Side-chain changes in a minibinder against a spider mite dUTPase

The target is deoxyuridine 5'-triphosphate nucleotidohydrolase (dUTPase) from Tetranychidae.

Target sequence: MISALYFTKCYVDVTTPDRATARSIGFDLSSYEDLVLQPQKIAVVKTGITVKPPDGTYVRLASRSGLASKGIVVQGGVIDPDYTGEIKVILQNFSENNLIIKKGMRIAQMIIEKAEIPHLVELSKLPSTPLEEHADNRGERGFGSSGI

Starting binder sequence: QLLTDIELFDHIVDEFVESGPEYTGGEMFQNVIDKHGDRMTPDQLAFVRKNKERFKDDPNWRKDVLDFLYDLFKELLDDLDADEEDRRRRQ

Computed backbone of the complex, before any changes:
Amino acid sequence: MISALYFTKCYVDVTTPDRATARSIGFDLSSYEDLVLQPQKIAVVKTGITVKPPDGTYVRLASRSGLASKGIVVQGGVIDPDYTGEIKVILQNFSENNLIIKKGMRIAQMIIEKAEIPHLVELSKLPSTPLEEHADNRGERGFGSSGI
Amino acid sequence: QLLTDIELFDHIVDEFVESGPEYTGGEMFQNVIDKHGDRMTPDQLAFVRKNKERFKDDPNWRKDVLDFLYDLFKELLDDLDADEEDRRRRQ
Repeated sequence: MISALYFTKCYVDVTTPDRATARSIGFDLSSYEDLVLQPQKIAVVKTGITVKPPDGTYVRLASRSGLASKGIVVQGGVIDPDYTGEIKVILQNFSENNLIIKKGMRIAQMIIEKAEIPHLVELSKLPSTPLEEHADNRGERGFGSSGI
Repeated sequence: QLLTDIELFDHIVDEFVESGPEYTGGEMFQNVIDKHGDRMTPDQLAFVRKNKERFKDDPNWRKDVLDFLYDLFKELLDDLDADEEDRRRRQ
């Protein structure tokens, strides 16, 4: 039994995502664009990749350590598992130097993470102990509030 | 005070970004000289003048200059990436 990340290419000559080593957590994700990311600027960069992660997971876009050490950081990066569009990378340059991005340059990584997608259930107050698990009519109502 | 090579590189990149389709590659590099030439070493000035000549009549200069600038930094980016991964894994 194997877990698989499925992907497609949106354009010709798209760089295939790849792990840096056999034990790397992330798949390197390459730019499909040429651009200069100037100091203190943000850009949204095409990758030419669409993905389908394993059930119960989502894709998180994360910084590559080499770029992060130079102040180049991935922002956002939560890719919902039902998103079918092209993955785009939000890069921000916190450095004082220009970054030159060419098509094929590795600019981010994709990490496949497990996550729950629970129903949201509103209560009038939170219980002092964990809710007892019941098979019956537990939550016809949405969970409508958060502490954040 | 004289420019470091990194500072010169960034000035060239900044001028590249600011040069629109009405410019030539020669004009772009001449503008770097005009704005920053008094702070260049002789070797830096020779470098910029050489590239002014290289790109002055190139009708595809924007792509060719970008490729050239990218190649200058490509090796450093890869080296830093490898070193940082090794340091994080030593625990």

Every structure here is computed, and every binding outcome is inferred from those models rather than measured.

The first mutant, Y70D in binder helix 4, has weaker predicted binding than the starting sequence. The tyrosine lies against target I100, K102 and M105, whereas with aspartate the binder cannot be placed reliably. A short, charged side chain is probably a poor substitute for a ring on these largely nonpolar surfaces. Y70 stays.

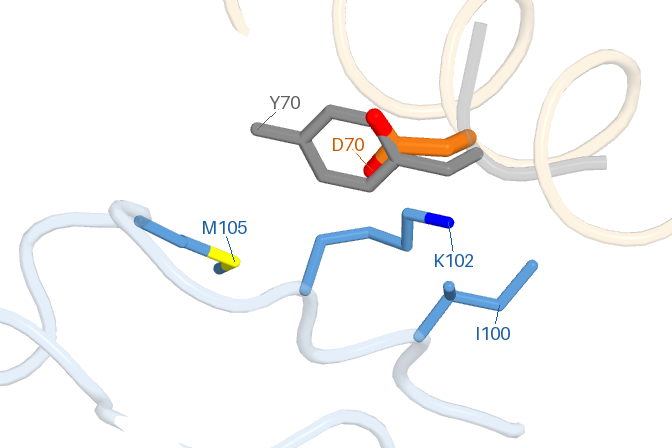
Binder Y70D beside target I100, K102 and M105, with the old side chain gray, the new one orange and target residues blue. In every panel, a dashed line is a polar contact in that particular model; the text counts only contacts that most of the models share.

E85N, in helix 5, leaves predicted binding about the same. Neither side chain keeps a hold on the target, so removing the charge appears to cost little. The change is not kept.

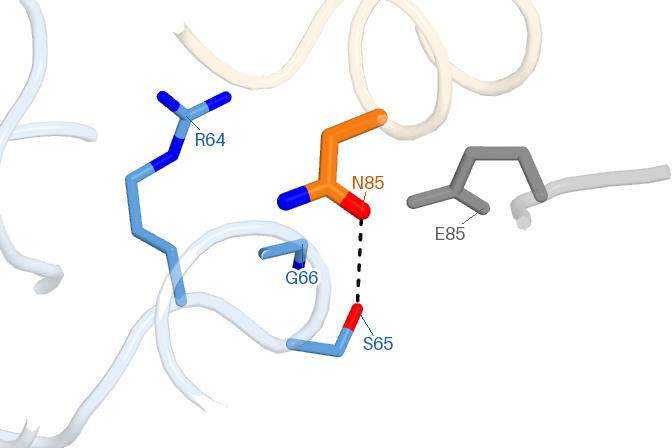
E85N near target R64, S65 and G66, with the old binder laid onto the new pose.

With L66V in helix 4, predicted binding is weaker. Leucine reaches target D34 and I100, while the valine mutant has no well-defined position on the target. Valine is shorter and less suited to a helix, and either property could be responsible. Leucine is retained.

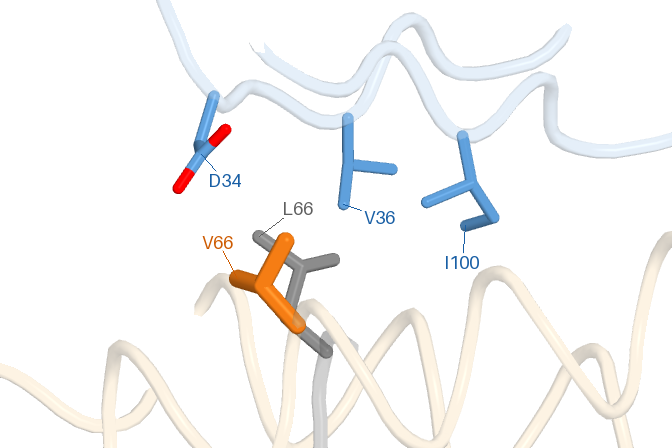
L66V with target D34, V36 and I100.

D10S, in helix 1, weakens predicted binding and is set aside. The aspartate only grazes target E96, N97 and N98, yet with serine the binder's placement becomes uncertain. Such faint contacts do not readily explain the loss.

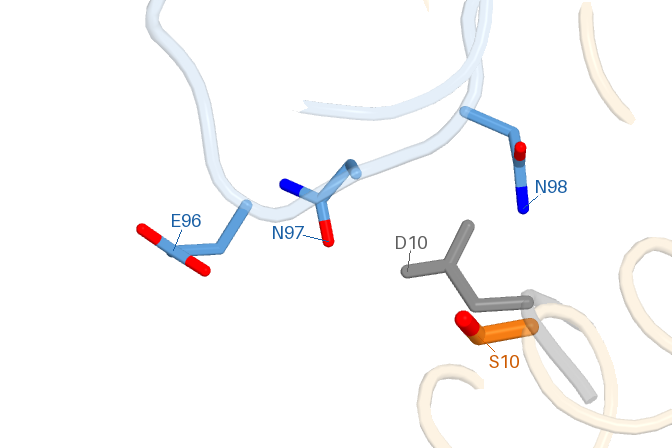
D10S with target E96, N97 and N98.

At the same position, D10E strengthens predicted binding. Where aspartate hardly reaches, glutamate rests against target N97 and hydrogen bonds to both the side chain and backbone of N98. Its extra methylene plausibly brings the carboxylate within range. This mutant becomes the parent sequence, the one on which further changes are made and judged.

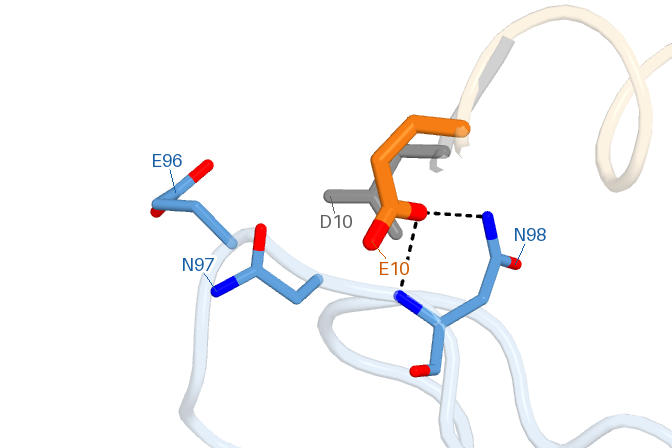
D10E with target E96, N97 and N98.

Predicted binding is far weaker with V13F, in helix 1. Valine fits against target V36 and N98, and phenylalanine leaves the complex without a dependable arrangement. The likely reason is that the ring needs more room than this spot offers. The parent sequence stands.

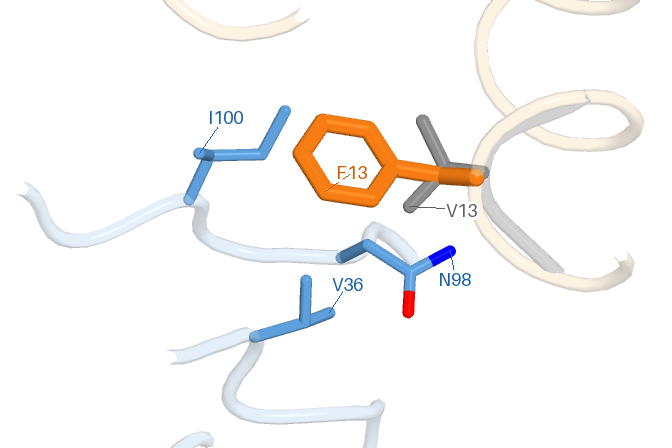
V13F laid onto the earlier design's pose, with target V36, N98 and I100.

One helical turn along, V17D makes predicted binding much weaker and is dropped. The valine touches target V36 and Q38, but no trustworthy placement emerges with aspartate. Covering a nonpolar side chain with a carboxylate would strip water from the charge without compensation, which may explain the penalty.

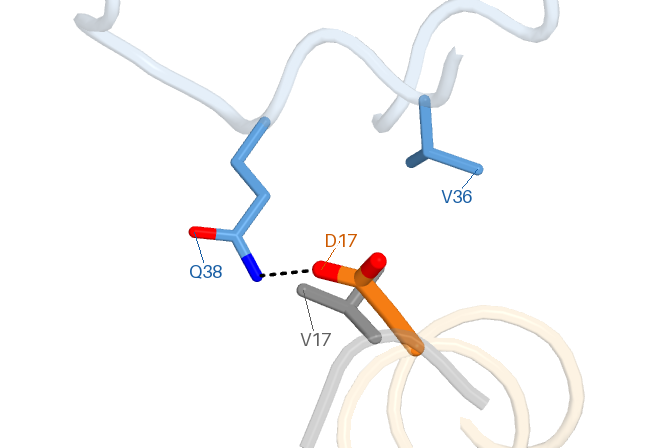
V17D with target V36 and Q38.

E10N gives stronger predicted binding than the glutamate parent. Asparagine preserves the hydrogen bonds to the side chain and backbone of target N98, and now also hydrogen bonds to N97. Elsewhere, binder F73 loses contact with target I100. Since asparagine is about as short as the original aspartate, reach cannot be the whole story. An amide both donates and accepts hydrogen bonds, which probably suits the target's own amides. N10 enters the parent sequence.

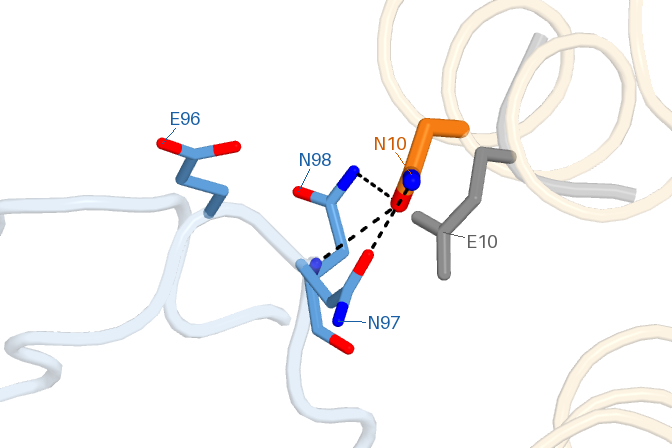
E10N with target E96, N97 and N98.

In the binder loop after helix 4, D81Q weakens predicted binding. Aspartate forms a salt bridge with target R64, whereas neutral glutamine finds no lasting partner. The lost charge or the added length could be at fault, and D81 remains.

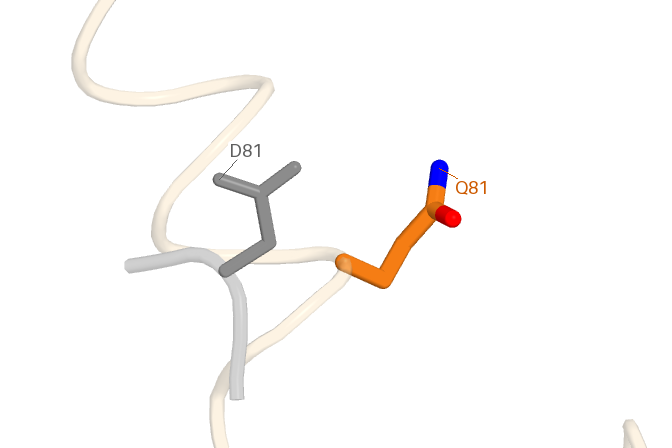
D81Q, with the old binder laid onto the new pose and no target residue near enough to draw.

For D14Y, in helix 1, predicted binding is far weaker. The aspartate hydrogen bonds to target Q38 and N98, and the tyrosine mutant cannot be positioned with any certainty. A bulky ring presumably cannot reproduce that compact polar arrangement, so the change is discarded.

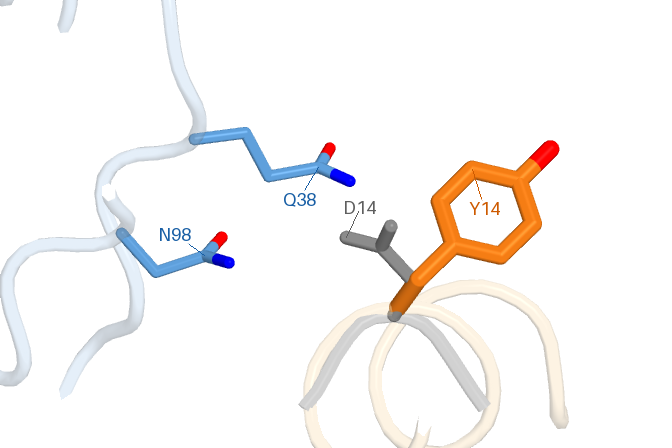
D14Y with target Q38 and N98.

The D81E mutant is predicted to bind more weakly than the parent sequence. Glutamate keeps the negative charge, yet the salt bridge to target R64 disappears with nothing stable in its place. Taken with D81Q, this suggests that charge alone is insufficient and that aspartate's shorter geometry matters. D81 is kept.

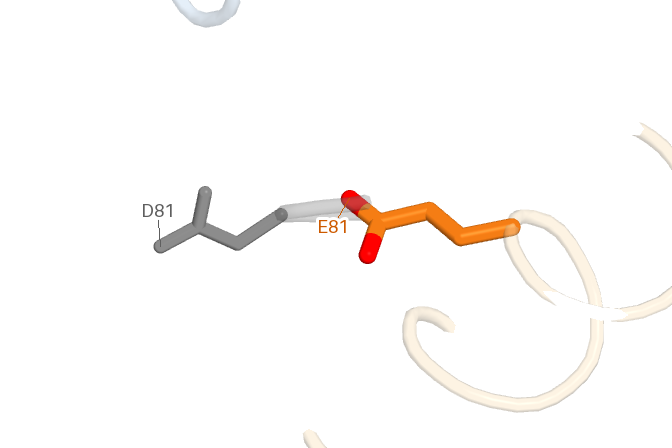
D81E, with the old binder laid onto the new pose and no target residue within drawing range.

F73V, in helix 4, yields weaker predicted binding and is not adopted. In the parent sequence the phenylalanine leans on target L99. Valine makes no persistent contact, probably because it is too short to span the gap.

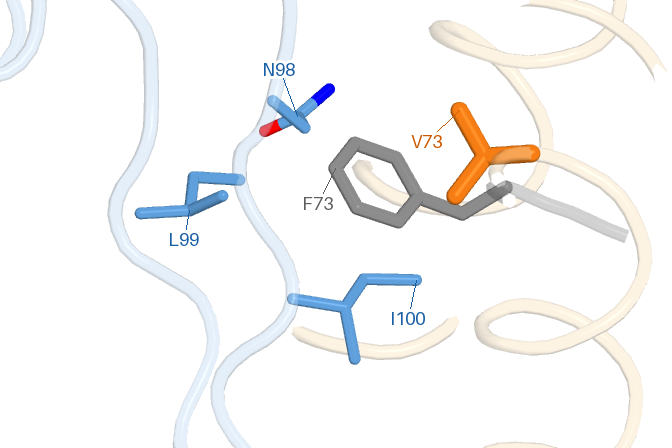
F73V with target N98, L99 and I100.

With F73Q, predicted binding is far stronger. Glutamine trades the ring's contact with target L99 for packing against I100 and a hydrogen bond to the I100 backbone. The binder also shifts, so that its Y70 gains contact with target M105 and its D14 loses the hydrogen bond to target Q38. A long side chain with a polar tip can satisfy a strand's backbone as neither phenylalanine nor valine can. That is a plausible source of the gain, though the shift may contribute. Q73 is carried forward.

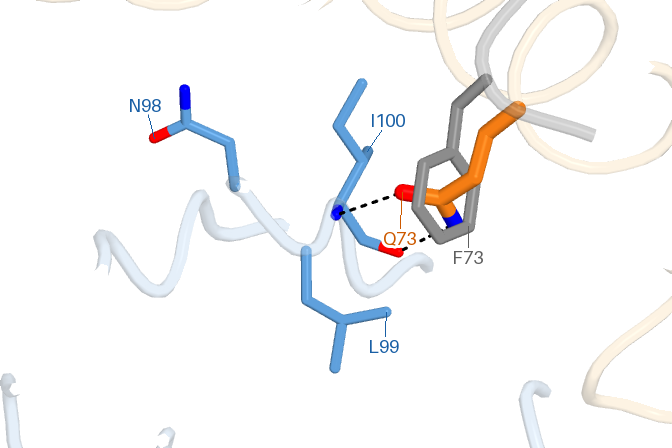
F73Q with target N98, L99 and I100.

The loop change D78E leaves predicted binding essentially unchanged. Aspartate has no regular partner in the parent sequence, while glutamate forms a salt bridge with target K70. However, binder R87 also comes close to target R64, and repulsion between them may offset the new attraction. The parent keeps D78.

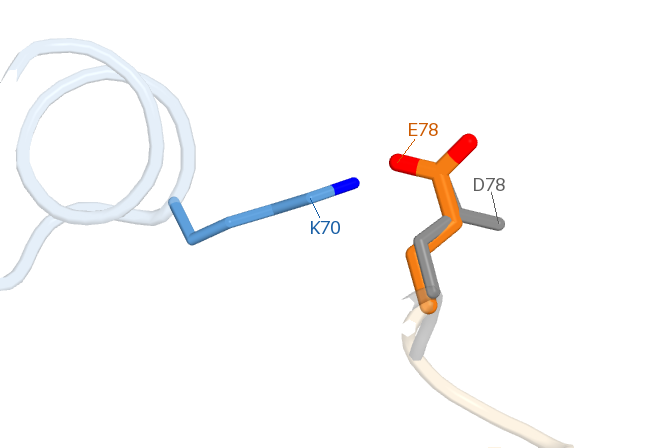
D78E with target K70.

N10T makes predicted binding far weaker. Asparagine is hydrogen bonded to target N97 and N98, with backbone groups taking part, but threonine merely brushes these residues. Its branched side chain and short-reaching hydroxyl seem unable to stand in for the amide, in keeping with the earlier serine result. N10 stays.

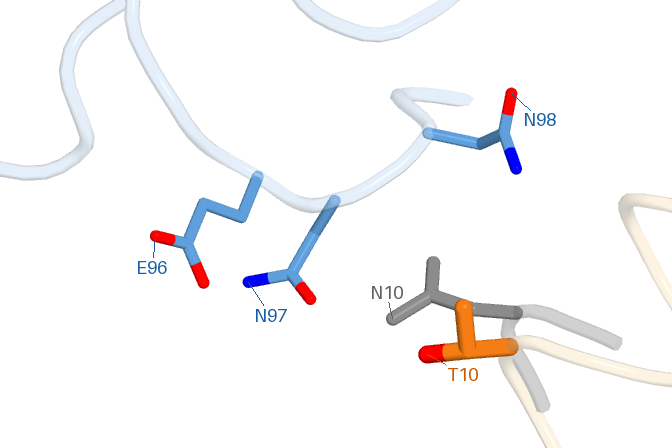
N10T with target E96, N97 and N98.

Predicted binding holds about level with E85D, which is not taken up. Neither acid engages the target consistently. Together with E85N, this suggests that the position contributes little to the interface.

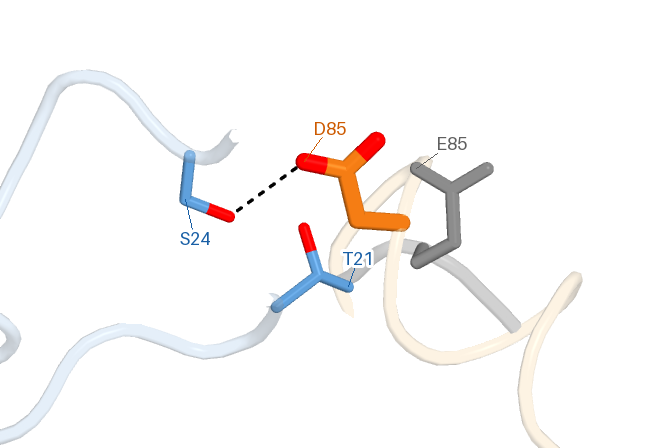
E85D with target T21 and S24.

D83T, in the binder loop, makes little difference to predicted binding. Aspartate has no settled contact here, and threonine touches target A20. That small patch is apparently too little to matter, and the parent sequence is left as it is.

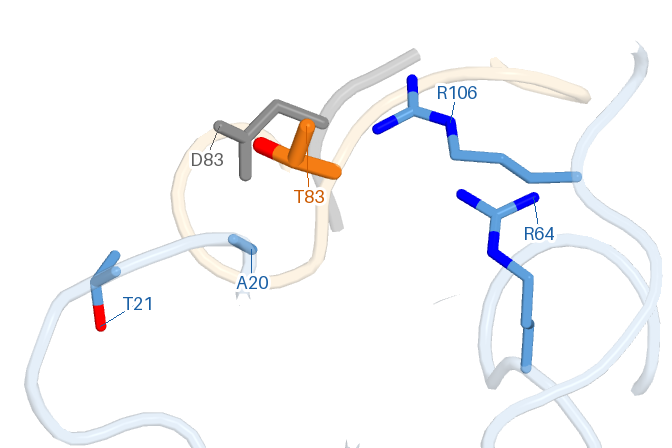
D83T with target A20, T21, R64 and R106.

Back in helix 1, V13A gives stronger predicted binding and is kept. Alanine retains valine's contact with target N98 but gives up V36. Binder D14 regains its hydrogen bond to target Q38, binder D83 gains a salt bridge with target R106, and binder Y70 loses contact with target M105. Read alongside V13F, this suggests a tight spot where a smaller side chain lets the rest of the binder settle more favorably.

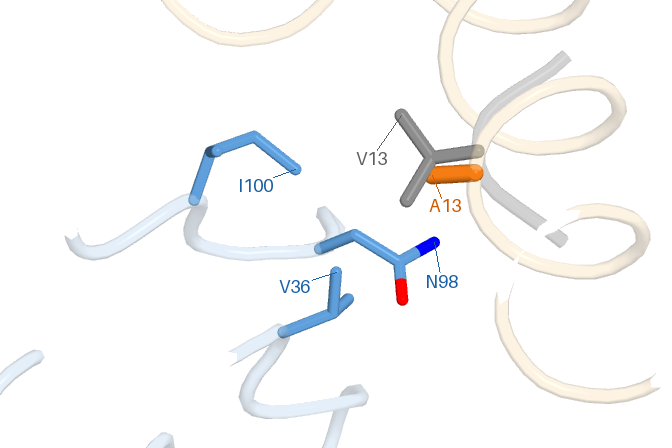
V13A with target V36, N98 and I100.

The best design of the series carries D10N, V13A and F73Q. Its predicted binding is far stronger than that of the starting sequence, and its interface is modelled with confidence.

Final binder sequence: QLLTDIELFNHIADEFVESGPEYTGGEMFQNVIDKHGDRMTPDQLAFVRKNKERFKDDPNWRKDVLDFLYDLQKELLDDLDADEEDRRRRQ

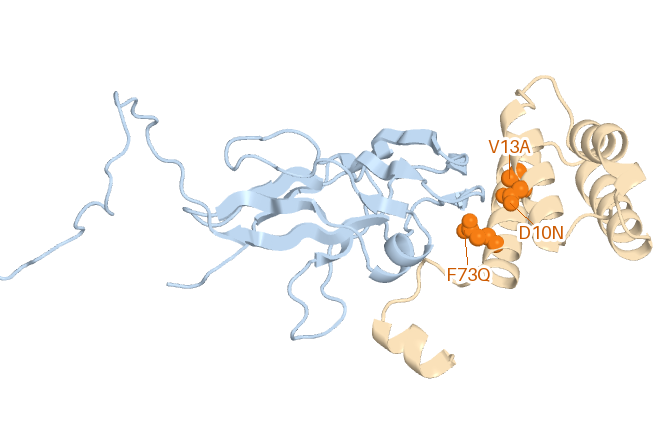
The whole final complex, with the target pale blue, the binder pale orange and the side chains that differ from the start as orange spheres.

The predictions favor a binder that covers target V36 and I100 while supplying hydrogen bonds around them. In helix 1, they favor asparagine at position 10 for target N97 and N98, a small alanine at 13, aspartate at 14 for target Q38 and N98, and nonpolar valine at 17. In helix 4, they favor leucine at 66 and tyrosine at 70 against target I100, with glutamine at 73 reaching its backbone. In the loop, they favor the short acid D81, which pairs with target R64 in earlier models and R106 in the final one.

The final model also shows packing by binder F9, F16, L69, L77 and L80, and a salt bridge from binder D67 to target K102, although no mutant tests these. The changes tried at binder positions 78, 83 and 85 matter little. The predictions disfavor aromatic bulk at 13 or 14, aspartate at 17 or 70, serine or threonine at 10, valine at 66 or 73, and longer side chains at 81.